Mutating a minibinder against a Flavobacterium protein

Our target is the pyrroline-5-carboxylate reductase catalytic N-terminal domain-containing protein from Flavobacterium.

The target sequence: MSNKRTFAVLGVSETNSIFLAKQIAKTNSVLLFDHDAVVLNTVYSQILSEHPNANAEMMICPTNASWEADVIILSNPAATDVNLIEKIRNVATGKIVIFLENKKNTINFESTLEKLQLLVPFSKVIQSFESADNSNDSVLLKGNDKEALKTILTLFTSIGLKANII

The starting binder, 74 residues long: MTEREKRRGVKFHADMYPFAIQRHQMTMGQIEALAEAGLAGSEKGRALQELARELVEDIAEKARELRDFIERVN

This is the structural model for those sequences.
Amino acid sequence: MSNKRTFAVLGVSETNSIFLAKQIAKTNSVLLFDHDAVVLNTVYSQILSEHPNANAEMMICPTNASWEADVIILSNPAATDVNLIEKIRNVATGKIVIFLENKKNTINFESTLEKLQLLVPFSKVIQSFESADNSNDSVLLKGNDKEALKTILTLFTSIGLKANII
Amino acid sequence: MTEREKRRGVKFHADMYPFAIQRHQMTMGQIEALAEAGLAGSEKGRALQELARELVEDIAEKARELRDFIERVN
Repeated sequence: MSNKRTFAVLGVSETNSIFLAKQIAKTNSVLLFDHDAVVLNTVYSQILSEHPNANAEMMICPTNASWEADVIILSNPAATDVNLIEKIRNVATGKIVIFLENKKNTINFESTLEKLQLLVPFSKVIQSFESADNSNDSVLLKGNDKEALKTILTLFTSIGLKANII
Repeated sequence: MTEREKRRGVKFHADMYPFAIQRHQMTMGQIEALAEAGLAGSEKGRALQELARELVEDIAEKARELRDFIERVN
């Protein structure tokens, strides 16, 4: 019955990852990482100020955050950080890894699902696209694992996003 | 090192071993699928067989790392 999960949010410098971290932390455990300690502390403090009972933790090691998590969420900067991907690849085995796309970097990304799957070959990869109208409450999900897609669709809907699988 | 930190470190290393086994199992599943299609000898089939051998060594390494960590904290 209980579906509480631990989420690692790697990179909290962009609106979409910050929004997910804050909303998920209301009802789940969130492990936050960012290379910028000031950004990390700011988002952590905002979560606890807005939701004092939230289960959020700042992590200095992205490998440990990913190891402890059931679901790993990569901000766009984190998804393009080759060293970060190498550090988490093995501890992401069998886990859902969500790549948050943004429109600025879509062309610079070889952001096909196939290419993202090569980065984390043993993980259940999901791409999350912001809507074309720049609404923060509308997202499109793409992935090869149907059960992982259902899990994330249910989660995103529960936190107020209009999520659709493509 | 605190007792909590020791327990967390043991848990981490204990998890790495099953992850390595899982990666090997997933790779063997891919090899079996190619063999059913008659493609075990293909370039992809040979690359997967090489990866499978590397993953066996990774399993051994993770088992050794767990043993070494337990010895260090006891």

Every structure and binding effect here is a computed prediction, and none has been measured.

1. We begin with two mutations in the binder, K11I+L55E. K11, on its first helix, lies against target W67, while L55, on its second, just grazes target F122. Incorporating K11I+L55E is predicted to reduce affinity sharply, so the starting design remains the running best. The variant has no reliable placement on the target. Isoleucine may fit the tryptophan poorly, or glutamate may put a charge in a nonpolar spot, but this round cannot separate the two.

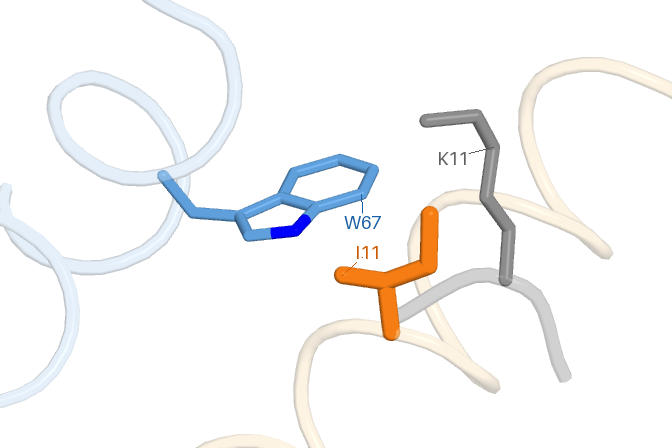
K11I beside target W67, with the old side chain in gray, the new one in orange and the target in blue. Only one of the repeated predictions is pictured each time, with dashes for its possible hydrogen bonds; only those that persist from model to model count as bonds in the text.

2. Next comes T27S, at a first-helix threonine that lightly brushes target F122. With T27S in place, the binder is expected to underperform the running best, and we keep threonine. The bound arrangement is uncertain, so there are no new contacts to read. Serine retains the hydroxyl and loses a methyl group, which suggests that even a little nonpolar surface is useful near this aromatic ring.

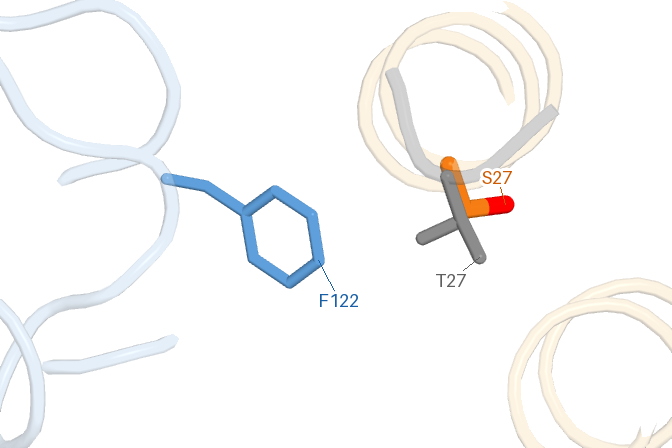
The binder's T27S mutation, shown with target F122.

3. One position earlier we try M26R, where the methionine rests against target F122. With M26R, predicted binding weakens greatly, and methionine stays. No dependable complex emerges. Arginine is also long and flexible, but it ends in a charged group that is costly to take out of water, so it probably cannot stand in for this hydrophobic contact.

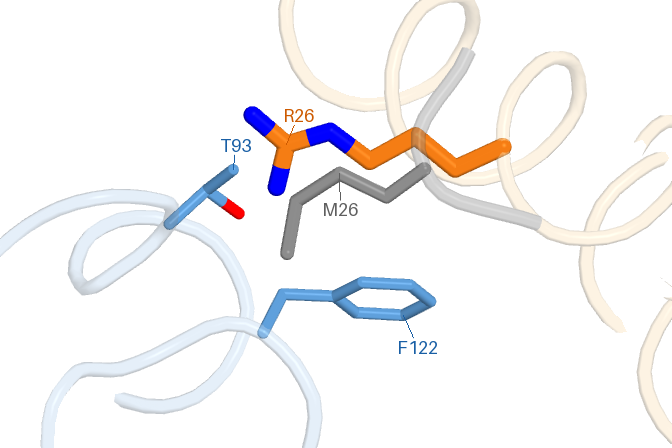
M26R on the binder, with target T93 and F122.

4. Now consider R23K. The binder's R23 hydrogen-bonds to target T93 and to the backbone of target N90, and it leans on both of them as well as on target F122. The prediction classifies R23K as affinity-reducing, so arginine remains. We cannot place this variant with confidence. Lysine preserves the positive charge, so the likely loss is arginine's flat guanidinium group, which can donate several hydrogen bonds at once.

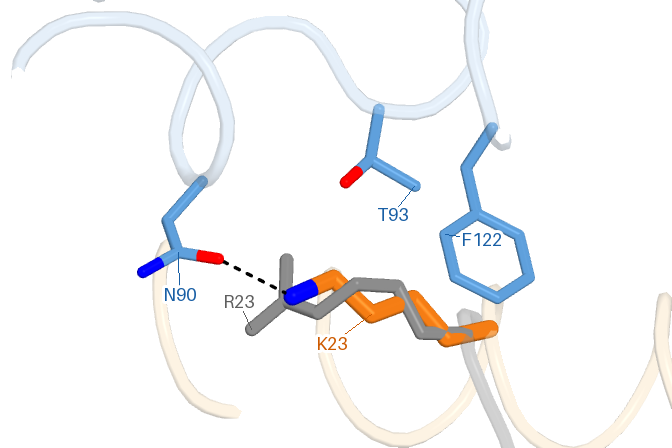
R23K on the binder, with target N90, T93 and F122.

5. This round tests M16L, at a first-helix methionine that sits against target V91. Toward this target, the M16L variant is modelled to be about as good a binder as the running best, and it is not carried forward. Leucine only skims the valine, while binder R8 gains a salt bridge to target E57. Those changes may offset one another, or leucine may simply be an adequate hydrophobic substitute.

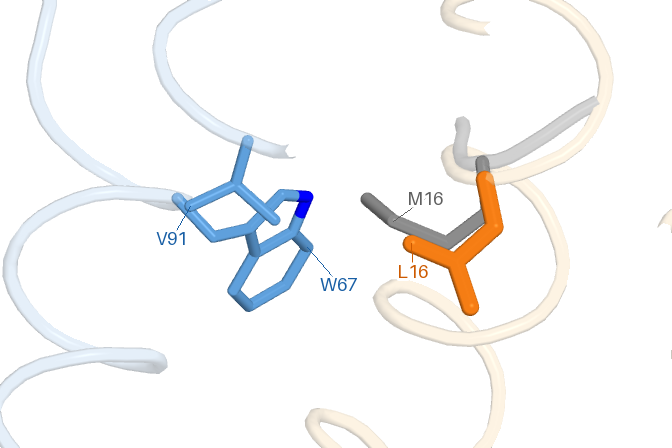
The binder's M16L mutation, with target W67 and V91.

6. We return to the lysine lying against target W67, with K11M. Think of K11M as a neutral mutation for predicted binding; the running best is unchanged. Methionine lies against the tryptophan just as lysine does. The inference is that this contact draws on the long, flexible stem of the side chain and has little need of a charge at the tip.

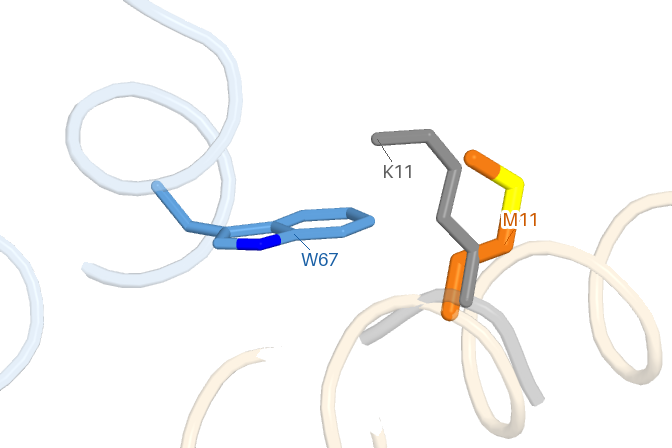
K11M on the binder, shown with target W67.

7. Next is M16V, again at the methionine that meets target V91. Incorporating M16V is expected to reduce affinity, so we leave it behind. The structure is too uncertain to supply contacts, but we can compare the side chains tried. Methionine and leucine are both tolerated, whereas valine is shorter and branches right beside the backbone. It may fail to reach its partner, and it is also less comfortable in a helix.

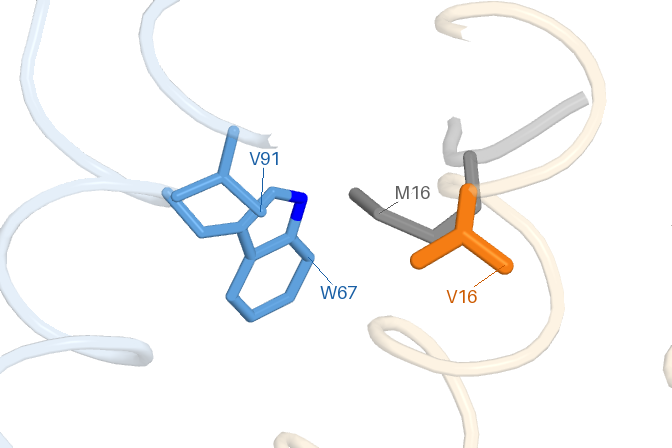
M16V on the binder, with target W67 and V91.

8. Here we have a pair, R8L+T27K. Binder R8 presses against target W67 and forms a salt bridge with target E68, while binder T27 has its glancing contact with target F122. With R8L+T27K in place, the binder is predicted to underperform the running best, and neither mutation is kept. No trustworthy pose results. Leucine cannot form the salt bridge, and lysine brings bulk and charge near the phenylalanine, so either could be responsible.

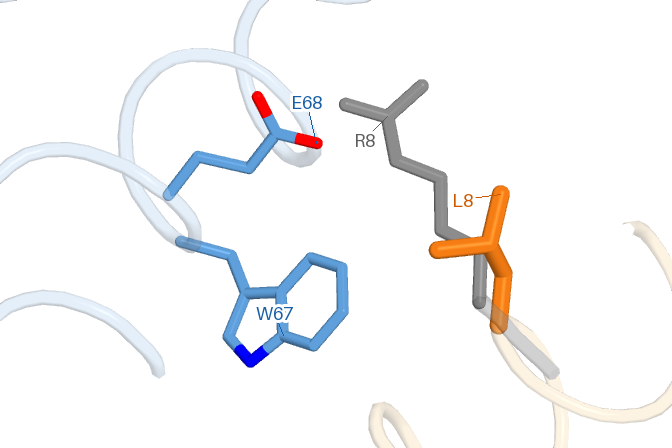
The binder's R8L mutation, with target W67 and E68.

9. We go back to the methionine resting on target F122, with M26A. With this mutation, computed binding weakens severely, and we retain methionine. The variant's position on the target is unresolved. Alanine suits a helix and adds no charge, so missing side-chain bulk is the likely problem. Read alongside M26R, this suggests that the site needs both reach and nonpolar character.

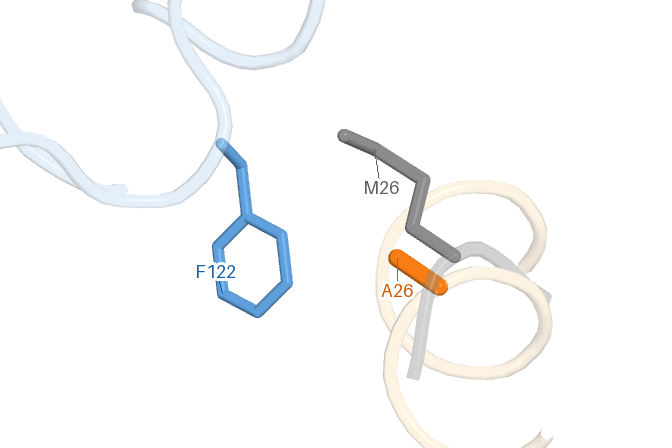
M26A on the binder, shown with target F122.

10. Now R23M replaces the arginine that hydrogen-bonds to target N90 and T93 and touches target F122. This mutant's predicted class is strongly affinity-reducing, and it is set aside. Its bound geometry cannot be trusted. Methionine offers a long chain for packing but has neither the charge nor the hydrogen-bond donors. Since it fares worse than lysine, the polar end of the side chain appears to matter a great deal.

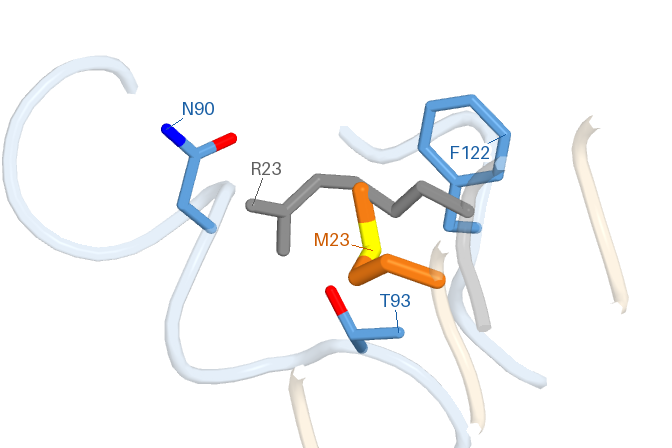
R23M laid onto the earlier design's pose, with target N90, T93 and F122.

11. We turn to F12Y, at a first-helix phenylalanine that contacts both W67 and V91 of the target. The F12Y variant is predicted to bind the target about as well as the running best, which stays as it is. Tyrosine holds on to the tryptophan but no longer packs against the valine. The added hydroxyl seems tolerable, perhaps because the contact between aromatic rings survives.

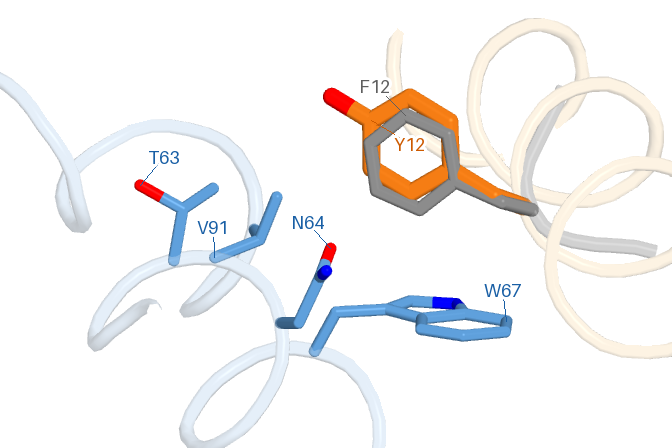
F12Y on the binder, with target T63, N64, W67 and V91.

12. Over on the binder's second helix, G45A changes a glycine that has no steady contact with the target. Think of G45A as an upgrade to predicted binding, and this variant becomes the running best. Alanine makes no steady contact either, so the interface does not explain the gain. A plausible reason is that alanine favors a helix more than flexible glycine does, helping the binder hold its shape.

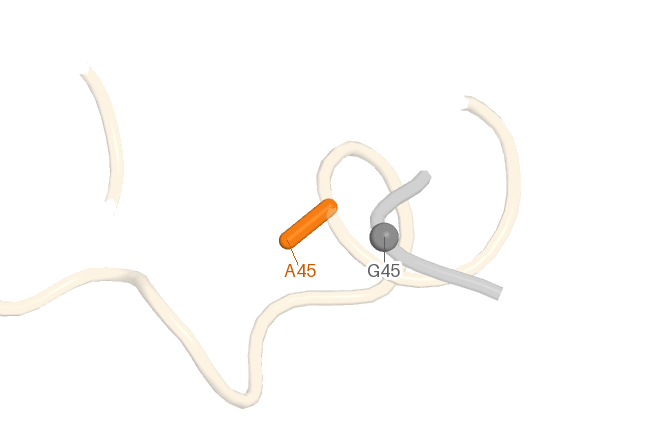
G45A on the binder, with no target residue close enough to draw.

13. With G45A carried forward, we try K11I alone, at the lysine that lies against target W67. Incorporating K11I is predicted to cut affinity steeply, so lysine stays. No convincing complex is found. This mutation could therefore account for the loss in round 1, though L55E remains untested by itself. Because methionine is tolerated, shape is the likelier cause than charge: isoleucine, shorter and branched near the backbone, may be unable to lie along the ring.

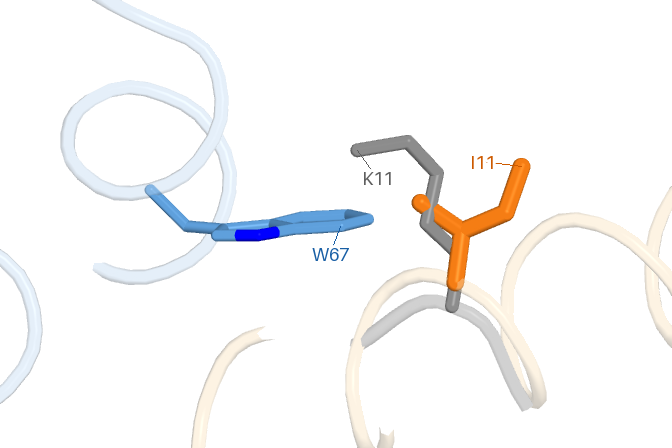
The binder's K11I mutation, shown with target W67.

14. This round pairs two first-helix mutations, F19L+Q22L. F19 sits against target V91 and T93, and Q22 also meets that threonine. With F19L+Q22L in place, the binder roughly matches the running best in the prediction, and the pair is not adopted. Binder L22 keeps the threonine contact, L19 only brushes target N90, V91 and T93, and binder F12 picks up target T63. Both mutations might be neutral, or their effects might cancel.

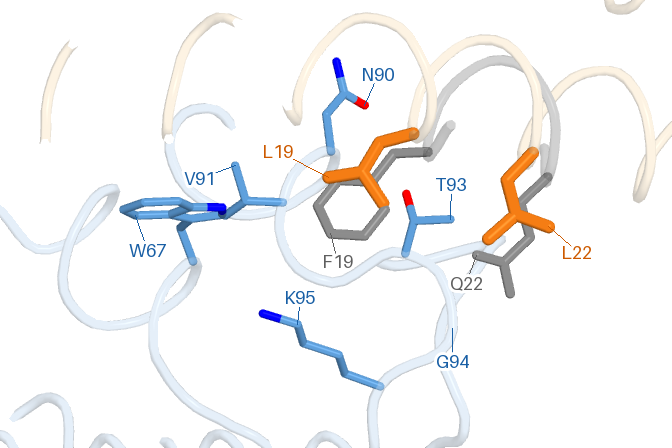
F19L+Q22L on the binder, with target W67, N90, V91, T93, G94 and K95.

15. Next comes F12Y+R23A, changing the ring that touches target W67 and V91 and the arginine that engages target N90, T93 and F122. With F12Y+R23A, modelled binding weakens dramatically, and both mutations are dropped. There is no reliable structure to inspect. F12Y alone is neutral in round 11, albeit before G45A, so suspicion falls on R23A, which removes the arginine's hydrogen-bonding group and most of its packing surface.

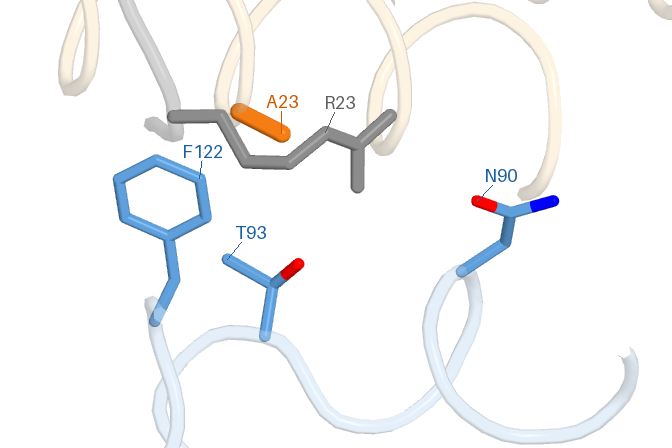
R23A on the binder, with target N90, T93 and F122.

16. Now take F19D, at the phenylalanine that covers target V91 and T93. The computed classification for F19D is affinity-reducing, and the running best stands. How the variant would sit on the target is unclear. Aspartate is short, negatively charged and a weak helix former, so it is probably a poor partner for the methyl groups of valine and threonine.

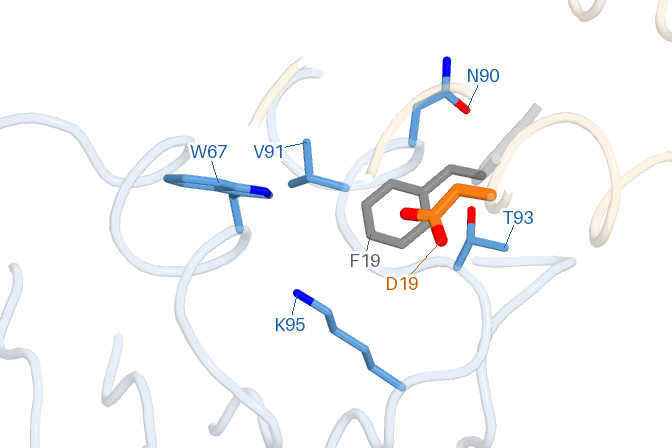
F19D on the binder, with target W67, N90, V91, T93 and K95.

17. At the same phenylalanine, still against target V91 and T93, we try F19L alone. The F19L variant is predicted to be a better binder of the target than the running best, and takes its place. Leucine makes only light contact with target N90, V91 and T93, while binder F12 gains packing against target T63. A smaller hydrophobic residue may let the helix settle differently. Round 14 shows the same contact changes without a gain, suggesting that Q22L cancels the benefit for reasons the contacts do not reveal.

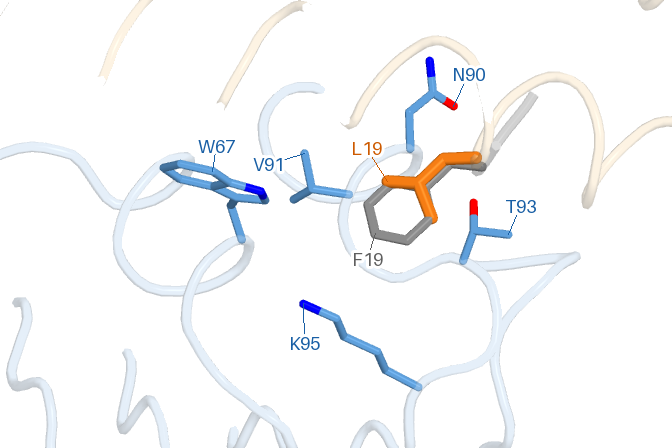
F19L on the binder, with target W67, N90, V91, T93 and K95.

18. Building on G45A+F19L, we try P18A+Q25E, at two first-helix positions with no persistent target contact. Think of P18A+Q25E as a predicted upgrade to binding, and both are carried forward. Neither new residue steadily touches the target, but binder L19 now packs against target V91, and binder F12 loses target T63. Removing a proline may regularize the helix that carries the interface, while glutamate may improve its electrostatics. Since they arrive together, we cannot credit either one alone.

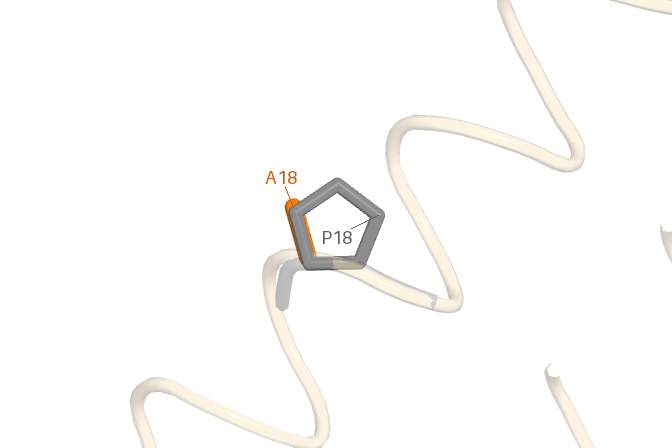
P18A on the binder, with no target residue near enough to show.

The overall best design carries P18A+F19L+Q25E+G45A. It is predicted to bind far better than the starting design, and its interface is modelled with confidence.

Its sequence: MTEREKRRGVKFHADMYALAIQRHEMTMGQIEALAEAGLAGSEKARALQELARELVEDIAEKARELRDFIERVN

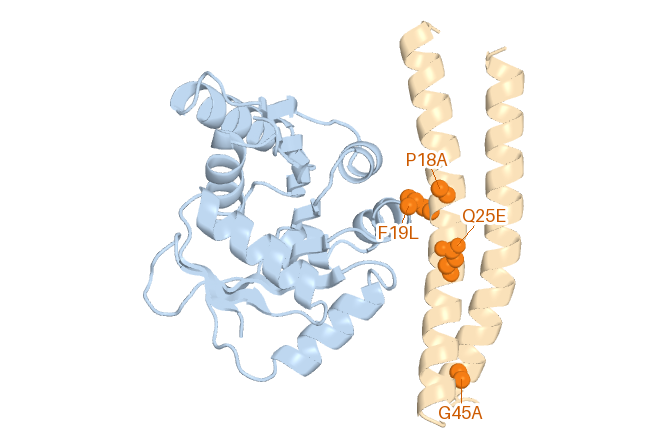
The whole final complex, with the target in pale blue, the binder in pale orange and the side chains that differ from the start as orange spheres.

So what does this target want? The predictions favor one face of the binder's first helix laid across target W67, V91, T93 and F122. At one end, they favor arginine at binder position 23, hydrogen-bonding to target T93 and the backbone of target N90, and a long nonpolar side chain such as methionine at 26, against target F122. At the other end, target W67 is met by a long, unbranched lysine or methionine at 11 and an aromatic ring at 12. Binder D15 hydrogen-bonds to that tryptophan and binder R8 pairs with target E68, though neither is tested alone.

In the middle of the binder's interface, the predictions favor methionine or leucine at 16, leucine at 19 and, apparently, glutamine over leucine at 22. Away from the contacts, they seem to reward helix-friendly residues, with alanine at 45 the clearest case. They advise against replacing binder R23, even with lysine, and against shrinking or charging M26. They also disfavor isoleucine at 11, valine at 16, aspartate at 19 and serine at 27.